Target, the CHAP domain-containing protein from Acidocella (the sequence may be one domain of it): MAHFDKDKFAEYITAHVSKQRFGEGRCAHYVRMALAAAGMRPVTWPEPARLWGGTLLALGFIPVPAPNYVPQKGDIVVIQPVKAGEAGHIEGYNGKNWVSDFVQDDFWPSHMYAKAKPGFVVYRRAD
Starting design, a nanobody numbered sequentially along its chain: QVQLVESGGGLVQPGRSLRLSCAASGYEFEYYAFAWYRQAPGKQRELVASIYEGHYTIYADSVKGRFTISRDNGKNTVYLQMNSLKPEDTAVYYCNVISGDYWGQGTQVTVSS

Structure prediction before any mutation:
Amino acid sequence: MAHFDKDKFAEYITAHVSKQRFGEGRCAHYVRMALAAAGMRPVTWPEPARLWGGTLLALGFIPVPAPNYVPQKGDIVVIQPVKAGEAGHIEGYNGKNWVSDFVQDDFWPSHMYAKAKPGFVVYRRAD
Amino acid sequence: QVQLVESGGGLVQPGRSLRLSCAASGYEFEYYAFAWYRQAPGKQRELVASIYEGHYTIYADSVKGRFTISRDNGKNTVYLQMNSLKPEDTAVYYCNVISGDYWGQGTQVTVSS
Repeated sequence: MAHFDKDKFAEYITAHVSKQRFGEGRCAHYVRMALAAAGMRPVTWPEPARLWGGTLLALGFIPVPAPNYVPQKGDIVVIQPVKAGEAGHIEGYNGKNWVSDFVQDDFWPSHMYAKAKPGFVVYRRAD
Repeated sequence: QVQLVESGGGLVQPGRSLRLSCAASGYEFEYYAFAWYRQAPGKQRELVASIYEGHYTIYADSVKGRFTISRDNGKNTVYLQMNSLKPEDTAVYYCNVISGDYWGQGTQVTVSS
């Protein structure tokens, strides 16, 4: 029913990042706002990013298998936290970069994530 | 950090069944996604089945209809029920947290007359 406008998602999330360098630690907020702008308005949205798998499934996103993965505009990744109980991370692909509350230089949002390489799931909607 | 221990492998005749178990230790098991992989001698590791939040599952074509992945969040355990086993299913089977580069010792499954 609802259509996911991937171009609008990419444009919105890129244009509406936090003004603070490396963001303000609210990645789920920025991804949620970009989803809403793109026609994807969840009924519930948890505060911690690590819990977003269920929300994305409810919006009609499905997991994308990791082997041979190639990012596509509109893909969203939920990354589990480096330390138990922390928020984790959520980011969207704009066609060039992964974006959360800031435009990221690579897939991992920080050196600590890149070192720990916690588990993650890529989600895609087939619109 | 999640730790995974596979068990349940063995030697069985073609057409028989085995159930593999993957005991997980760590926090918030229910929010992690898991997969079973297998690697036969001289071959690349291949995805067999995966299970995500909400019991969403994906299977390799070669095992669809014969294998079932499941999870018990109360026991922090992932299962692979393997029915109608064939010699081609002979491999070391590994449980993995999806997208982690984390491989245990695995459990050997041998299907032979």

Structures and binding effects alike are computed here, inferred by prediction and not observed in any experiment.

## Y31K with Y56L

The starting design is the first reference. What happens when Tyr31 in CDR1 becomes lysine and Tyr56 in CDR2 becomes leucine? The mutant ranks far worse, and the prediction no longer settles on a reliable placement for it. In the reference, the binder's Tyr31 rests against the target's Leu51, while its Tyr56 covers the target's Ile62 and Pro63. Both changes remove an aromatic ring from a greasy contact, which probably hurts, but the pair can't be split into separate effects. The reference stays as it is.

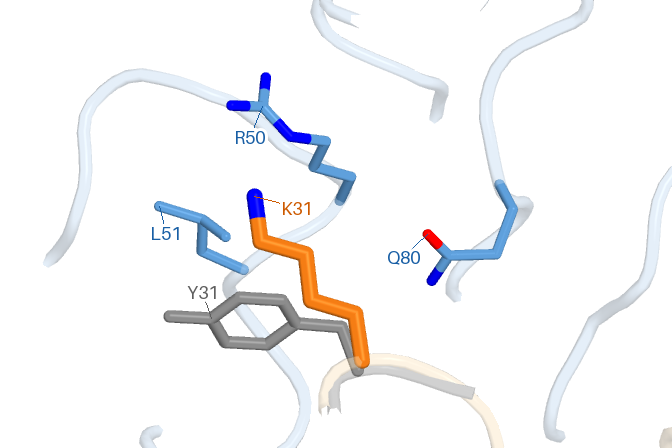
Y31K, with the old side chain in gray, the new one in orange and the target's Arg50, Leu51 and Gln80 in blue, laid onto the earlier design's pose. In every panel, a dashed line is a polar contact in that particular model; a bond that most other predictions lack is treated as absent in the text.

## Y52K with S99A

Can CDR2 take a lysine at position 52 while Ser99 in CDR3 is trimmed to alanine? Predicted binding is strongly reduced, again without a dependable pose. Before the changes, the binder's Tyr52 lies against the target's Pro63 and Val121, and its Ser99 side chain hydrogen-bonds to the backbone of the target's Phe120. Lysine puts a charge where a ring met nonpolar residues, a likely problem; alanine cannot make the serine's hydrogen bond. Which loss matters more is left open, and the starting design remains the reference.

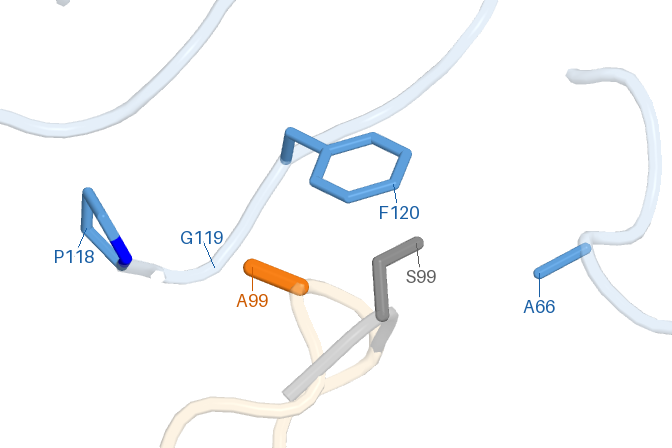
S99A beside the target's Ala66, Pro118, Gly119 and Phe120, laid onto the earlier design's pose.

## Y31I with E53L

Suppose both positions turn greasy: isoleucine for Tyr31 in CDR1, leucine for Glu53 in CDR2. What then? Predicted binding is about unchanged. Ile31 still reaches the target's Leu51 and adds its Arg50, and Leu53 keeps the contact with the target's Gly53 that Glu53 had. Elsewhere, the binder's Tyr27 gains the target's Gly85 while its Tyr56 loses Ile62. A plausible reading is that the nonpolar contact with Leu51 survives the swap. With no gain in rank, neither change is carried forward.

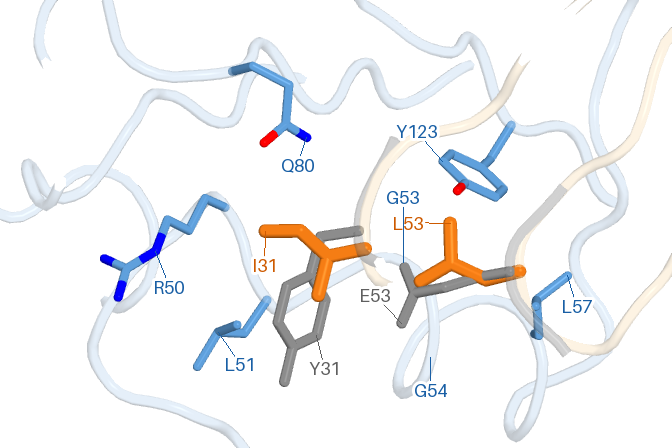
Y31I and E53L near the target's Arg50, Leu51, Gly53 and Leu57.

## Y31D with Y32F

Now two neighbors in CDR1 change together: Tyr31 to aspartate and Tyr32 to phenylalanine. How does the complex respond? The mutant is predicted to destabilize the complex badly, and no trustworthy pose comes back. In the reference, Tyr31 meets the target's Leu51 and Tyr32 meets the target's Gln80. Aspartate is small and charged, so it probably makes a poor partner for Leu51. Phenylalanine keeps the ring and loses only the hydroxyl, yet its own share of the damage can't be read from this pair. The reference does not move.

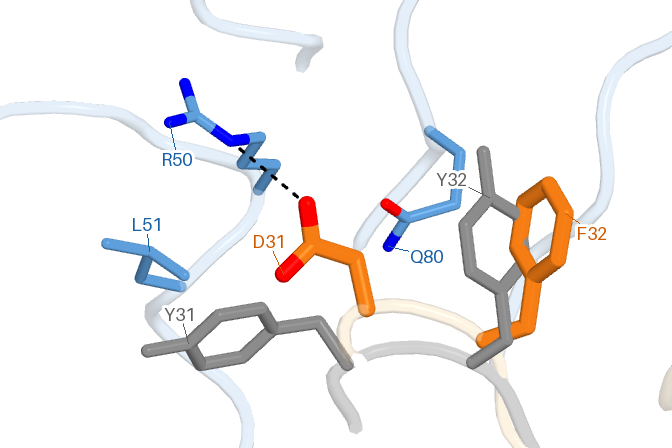
Y31D and Y32F facing the target's Arg50, Leu51 and Gln80.

## A33F with Y56V

What if bulk is added at one place and removed at another, with phenylalanine for Ala33 in CDR1 and valine for Tyr56 in CDR2? This one ranks far worse, with its placement unresolved. Ala33 only grazes the target's Val121 in the reference, whereas Tyr56 covers the target's Ile62 and Pro63. Valine is much smaller than tyrosine and probably covers less of that patch. The large ring at 33 may also be hard to fit, so the blame stays shared. The starting design is still the reference.

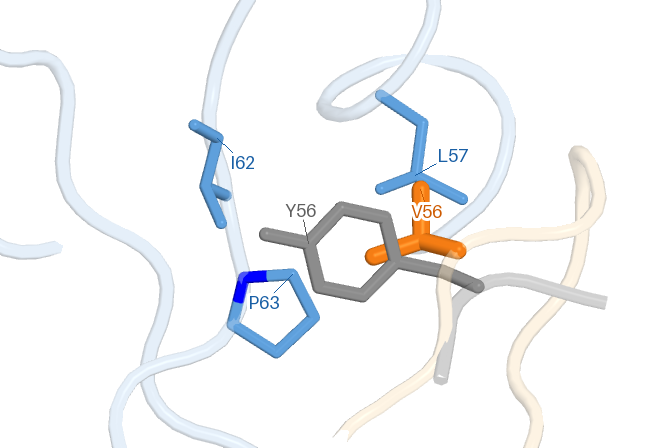
Y56V against the target's Leu57, Ile62 and Pro63.

## E28D with G100S

Here the changes are gentle: glutamate 28 in CDR1 is shortened to aspartate, and Gly100 in CDR3 gains a small side chain as serine. Does so little matter? The mutant ranks better. Asp28 keeps the salt bridge to the target's Arg50, though it gives up the broader packing Glu28 had there. Ser100 makes light contact with the target's Lys117, Pro118 and Gly119, where glycine touched only Gly119. The preserved charge pairing fits the result, but the contacts don't show which change brings the gain. Both are carried forward, and this mutant becomes the reference.

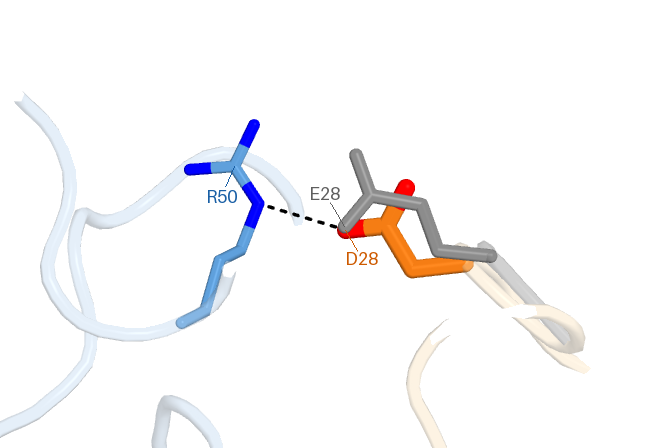
E28D opposite the target's Arg50.

## Y31W with Y56L

If position 31 stays aromatic but grows larger, as tryptophan, while Tyr56 again becomes leucine, what follows? Predicted binding is strongly reduced, and the pose is lost. In the new reference, Tyr31 touches the target's Leu51 and its backbone hydrogen-bonds to the target's Gln80; Tyr56 still covers Ile62 and Pro63. Leucine lacks the tyrosine's ring, a likely handicap on that patch. Whether tryptophan alone would be accepted remains unknown. The reference keeps both tyrosines.

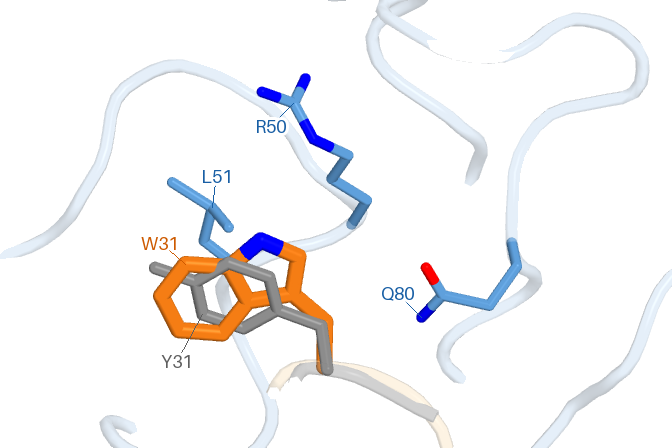
Y31W beside the target's Arg50, Leu51 and Gln80.

## D28A with Y52G

How much depends on the side chains at 28 and 52? Replacing Asp28 with alanine and Tyr52 with glycine puts it to the test. The mutant ranks far worse and has no reliable placement. The reference uses Asp28 for a salt bridge to the target's Arg50 and Tyr52 to cover the target's Pro63 and Val121. Alanine carries no charge and glycine has no side chain, so neither can replace what was there. That probably explains the fall, without dividing it between them. The reference stands.

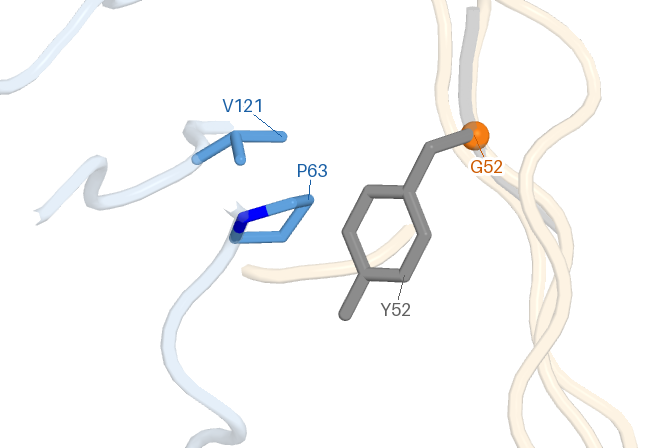
Y52G near the target's Pro63 and Val121, laid onto the earlier design's pose.

## Y31N with G54P

Could asparagine replace Tyr31 while the binder's Gly54, in CDR2, becomes proline? The mutant ranks worse, though not drastically. Asn31 keeps the backbone hydrogen bond to the target's Gln80, but it now rests against the target's Arg50 instead of Leu51. Pro54 finds no steady partner. Meanwhile, the binder's Glu53 picks up the target's Leu57, and Asp28 loses its salt bridge to Arg50. That lost charge pairing is a likely part of the cost, whichever change causes it. Neither is kept.

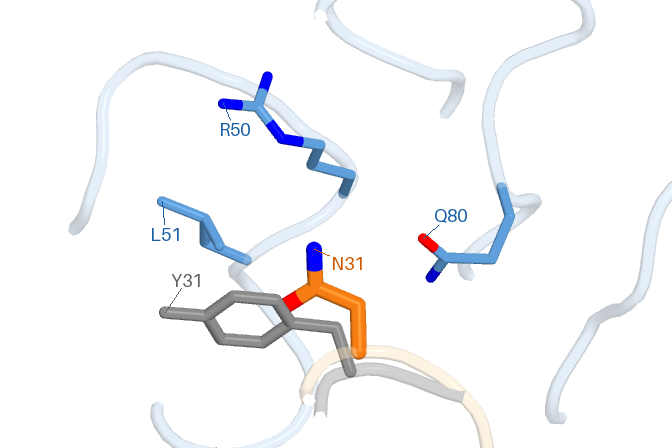
Y31N among the target's Arg50, Leu51 and Gln80.

## S99M with S100I

Is there room at the tip of CDR3 for two larger, greasy side chains, methionine at 99 and isoleucine at 100? The prediction is strongly destabilizing, with no settled pose. In the reference, the Ser99 side chain hydrogen-bonds to the backbone of the target's Phe120, and Ser100 lightly touches Lys117, Pro118 and Gly119. Both replacements are bulkier and cannot hydrogen-bond as serine does. Size is a plausible culprit, but the two positions can't be judged apart. The reference retains both serines.

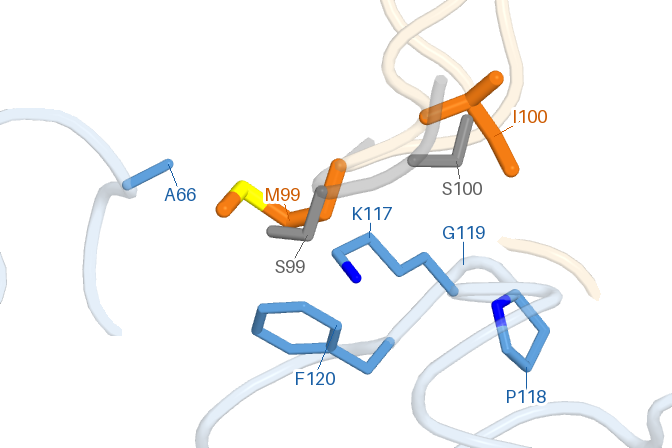
S99M and S100I near the target's Ala66, Lys117, Pro118, Gly119 and Phe120.

## D28E with Y56M

What if the longer glutamate returns at 28, and Tyr56 becomes methionine? This mutant ranks worse. Glu28 keeps the salt bridge to the target's Arg50 and regains packing against it. Met56, however, holds only the target's Pro63 and loses Ile62. The flexible, ringless side chain probably covers that patch less well, though the return to glutamate may contribute too. Asp28 and Tyr56 stay in the reference.

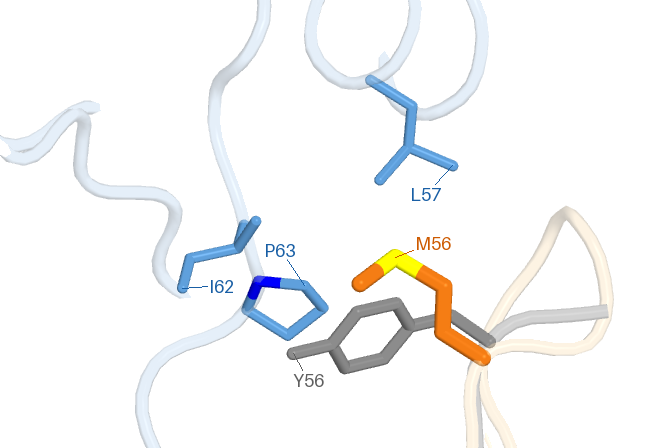
Y56M against the target's Leu57, Ile62 and Pro63.

## Y32W with I58Y

Would more aromatic surface help, with tryptophan for Tyr32 in CDR1 and tyrosine for Ile58 in CDR2? Predicted binding is about unchanged. Trp32 still lies against the target's Gln80, and Tyr58 now makes a fuller contact with the target's Pro65, which Ile58 only brushed. In exchange, the backbone hydrogen bond from the binder's Tyr31 to Gln80 disappears. Gain and loss may roughly cancel. The changes are not carried forward.

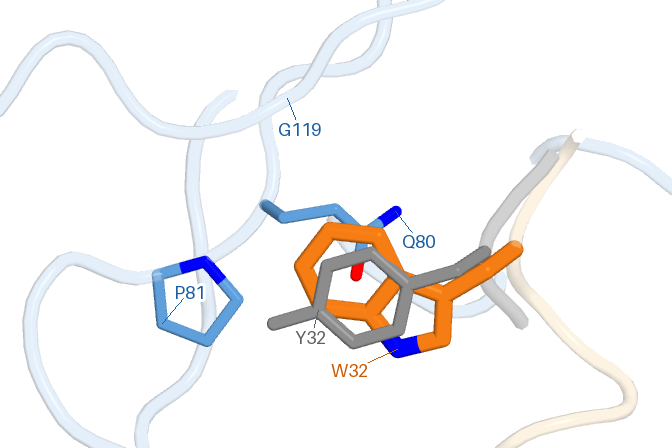
Y32W by the target's Gln80, Pro81 and Gly119.

## E53Q with I98V

Next come two conservative changes: glutamine for Glu53 in CDR2 and valine for Ile98 in CDR3. Do they shift the ranking? Yes, the mutant ranks better. The Gln53 side chain hydrogen-bonds to the backbone of the target's Gly53 and Gly54 while still resting on Gly53. Val98 preserves the backbone-to-backbone hydrogen bond with the target's Phe120. The new polar contacts are a reasonable explanation, but Val98 could also contribute. Both changes join E28D and G100S in the reference.

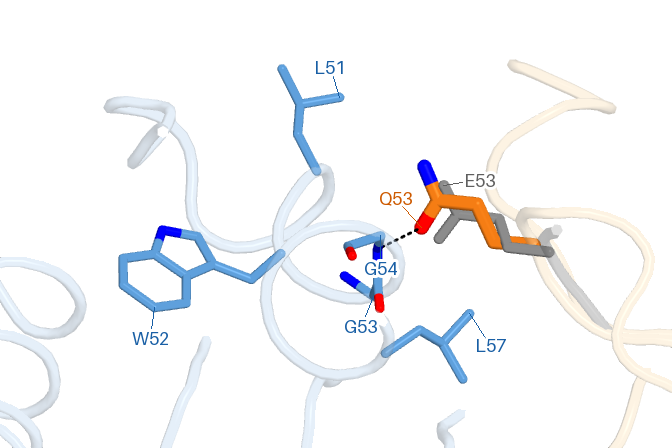
E53Q near the target's Leu51, Gly53, Gly54 and Leu57.

## S99V with S100Y

How does CDR3 handle valine at 99 together with a large tyrosine at 100? The mutant ranks far worse, and its pose can't be trusted. Valine loses the serine side chain's hydrogen bond to the backbone of the target's Phe120. Tyrosine is far larger than the serine that lightly touched Lys117, Pro118 and Gly119. Crowding is again a plausible reason, but only for the pair as a whole. The reference is unaltered.

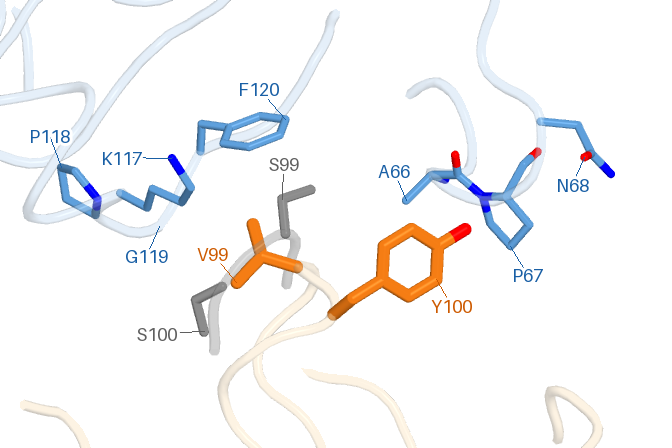
S99V and S100Y around the target's Ala66, Lys117, Pro118, Gly119 and Phe120.

## D28V with Y52Q

Can a greasy valine stand in for Asp28 while a polar glutamine stands in for Tyr52? Predicted binding is strongly reduced, and the placement becomes unreliable. Valine has no charge to offer the target's Arg50, and glutamine has no ring to lay against the target's Pro63 and Val121. Each side chain is poorly matched to its old partner, which likely accounts for the result, though not for each one's share. Asp28 and Tyr52 remain.

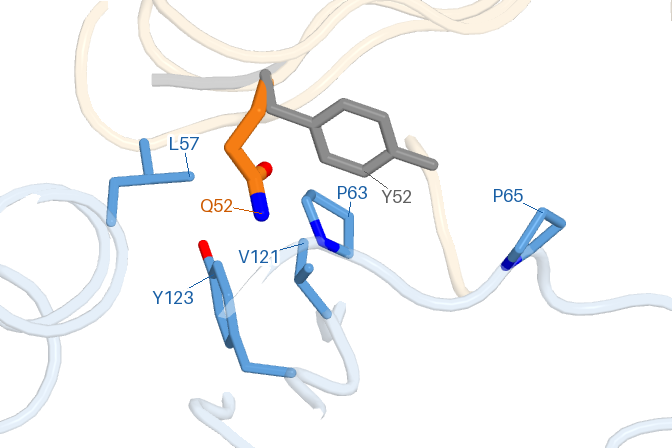
Y52Q near the target's Leu57, Pro63 and Val121, laid onto the earlier design's pose.

## G54L with S99G

What if the binder's Gly54 gains a leucine side chain while Ser99 is pared down to glycine? The mutant ranks better. Leu54 now rests on the target's Gly54 and Leu57, where glycine had no steady contact. There are losses: Gln53 gives up its hydrogen bonds to the target's Gly53 and Gly54, and Gly99 has only faint contact around Phe120. The added nonpolar contact with Leu57 probably helps outweigh them, but the pair earns the credit together. Both changes enter the reference.

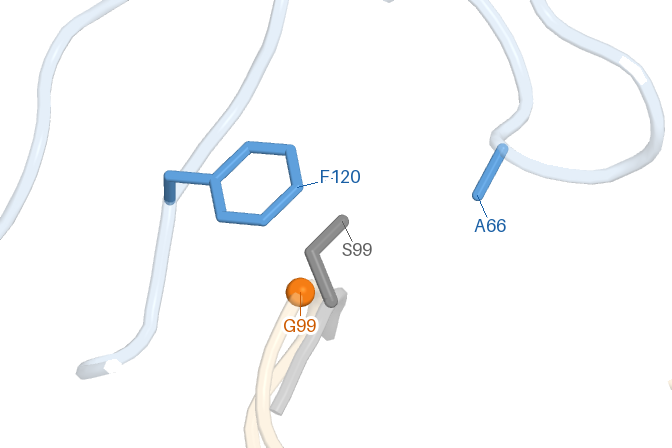
S99G beside the target's Ala66 and Phe120.

## Y32H with Y52M

Finally, do histidine at 32 and methionine at 52 serve as well as the two tyrosines? They rank far worse. Oddly, the local contacts survive: His32 still meets the target's Gln80, and Met52 still meets Pro63 and Val121. But the whole pose shifts, the binder's Asp28 loses its salt bridge to Arg50, and Gln53 leaves the target's Gly54. The missing salt bridge may explain part of the drop; the contacts don't say which change moves the pose. The reference is unchanged.

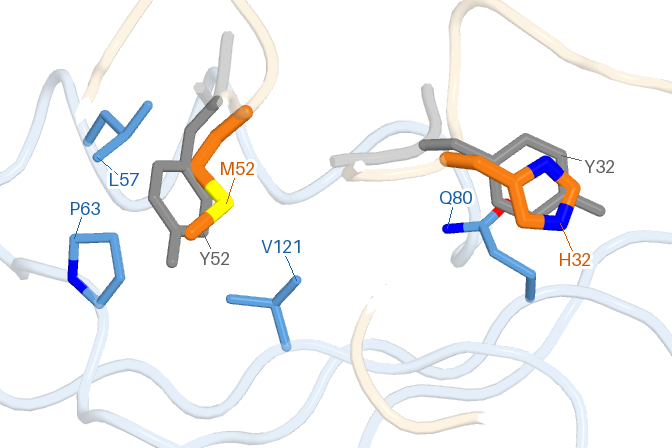
Y32H and Y52M near the target's Leu57, Pro63, Gln80 and Val121.

## The design that remains

The overall best is the last reference, carrying E28D, E53Q, G54L, I98V, S99G and G100S. It ranks far better than the starting design, with a confidently predicted interface.

Final design: QVQLVESGGGLVQPGRSLRLSCAASGYDFEYYAFAWYRQAPGKQRELVASIYQLHYTIYADSVKGRFTISRDNGKNTVYLQMNSLKPEDTAVYYCNVVGSDYWGQGTQVTVSS

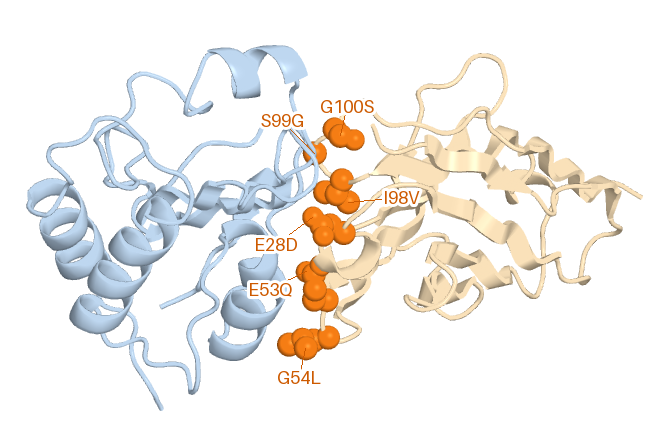
The whole final complex, with the target in pale blue, the binder in pale orange and the side chains that differ from the start as orange spheres.

## What this target wants from a binder

The predictions favor an acid at 28, facing the target's Arg50. Aspartate and glutamate both form the salt bridge; alanine and valine fail, though always alongside a change at Tyr52.

Tyrosine is favored at 52 and 56, over the target's Pro63 and its nonpolar neighbors. Every replacement tried there ranks lower, but always with a partner change. Tyr31 also looks valuable beside Leu51: isoleucine holds level in its pair, while the pairs with lysine, aspartate, asparagine or tryptophan fall. At 32, an aromatic side chain against Gln80 seems suitable, and tryptophan is tolerated.

Position 53 is more forgiving, with glutamine in the best design. Leucine at 54 is favored for reaching Leu57; proline there accompanies a loss. At 98, isoleucine and valine both keep the backbone pairing with Phe120.

At 99 and 100, the predictions favor small residues, glycine and serine, and advise against bulk. The serine hydrogen bond at 99 appears dispensable, since the best design lacks it. Because the changes came in pairs, these remain leanings, not proven rules.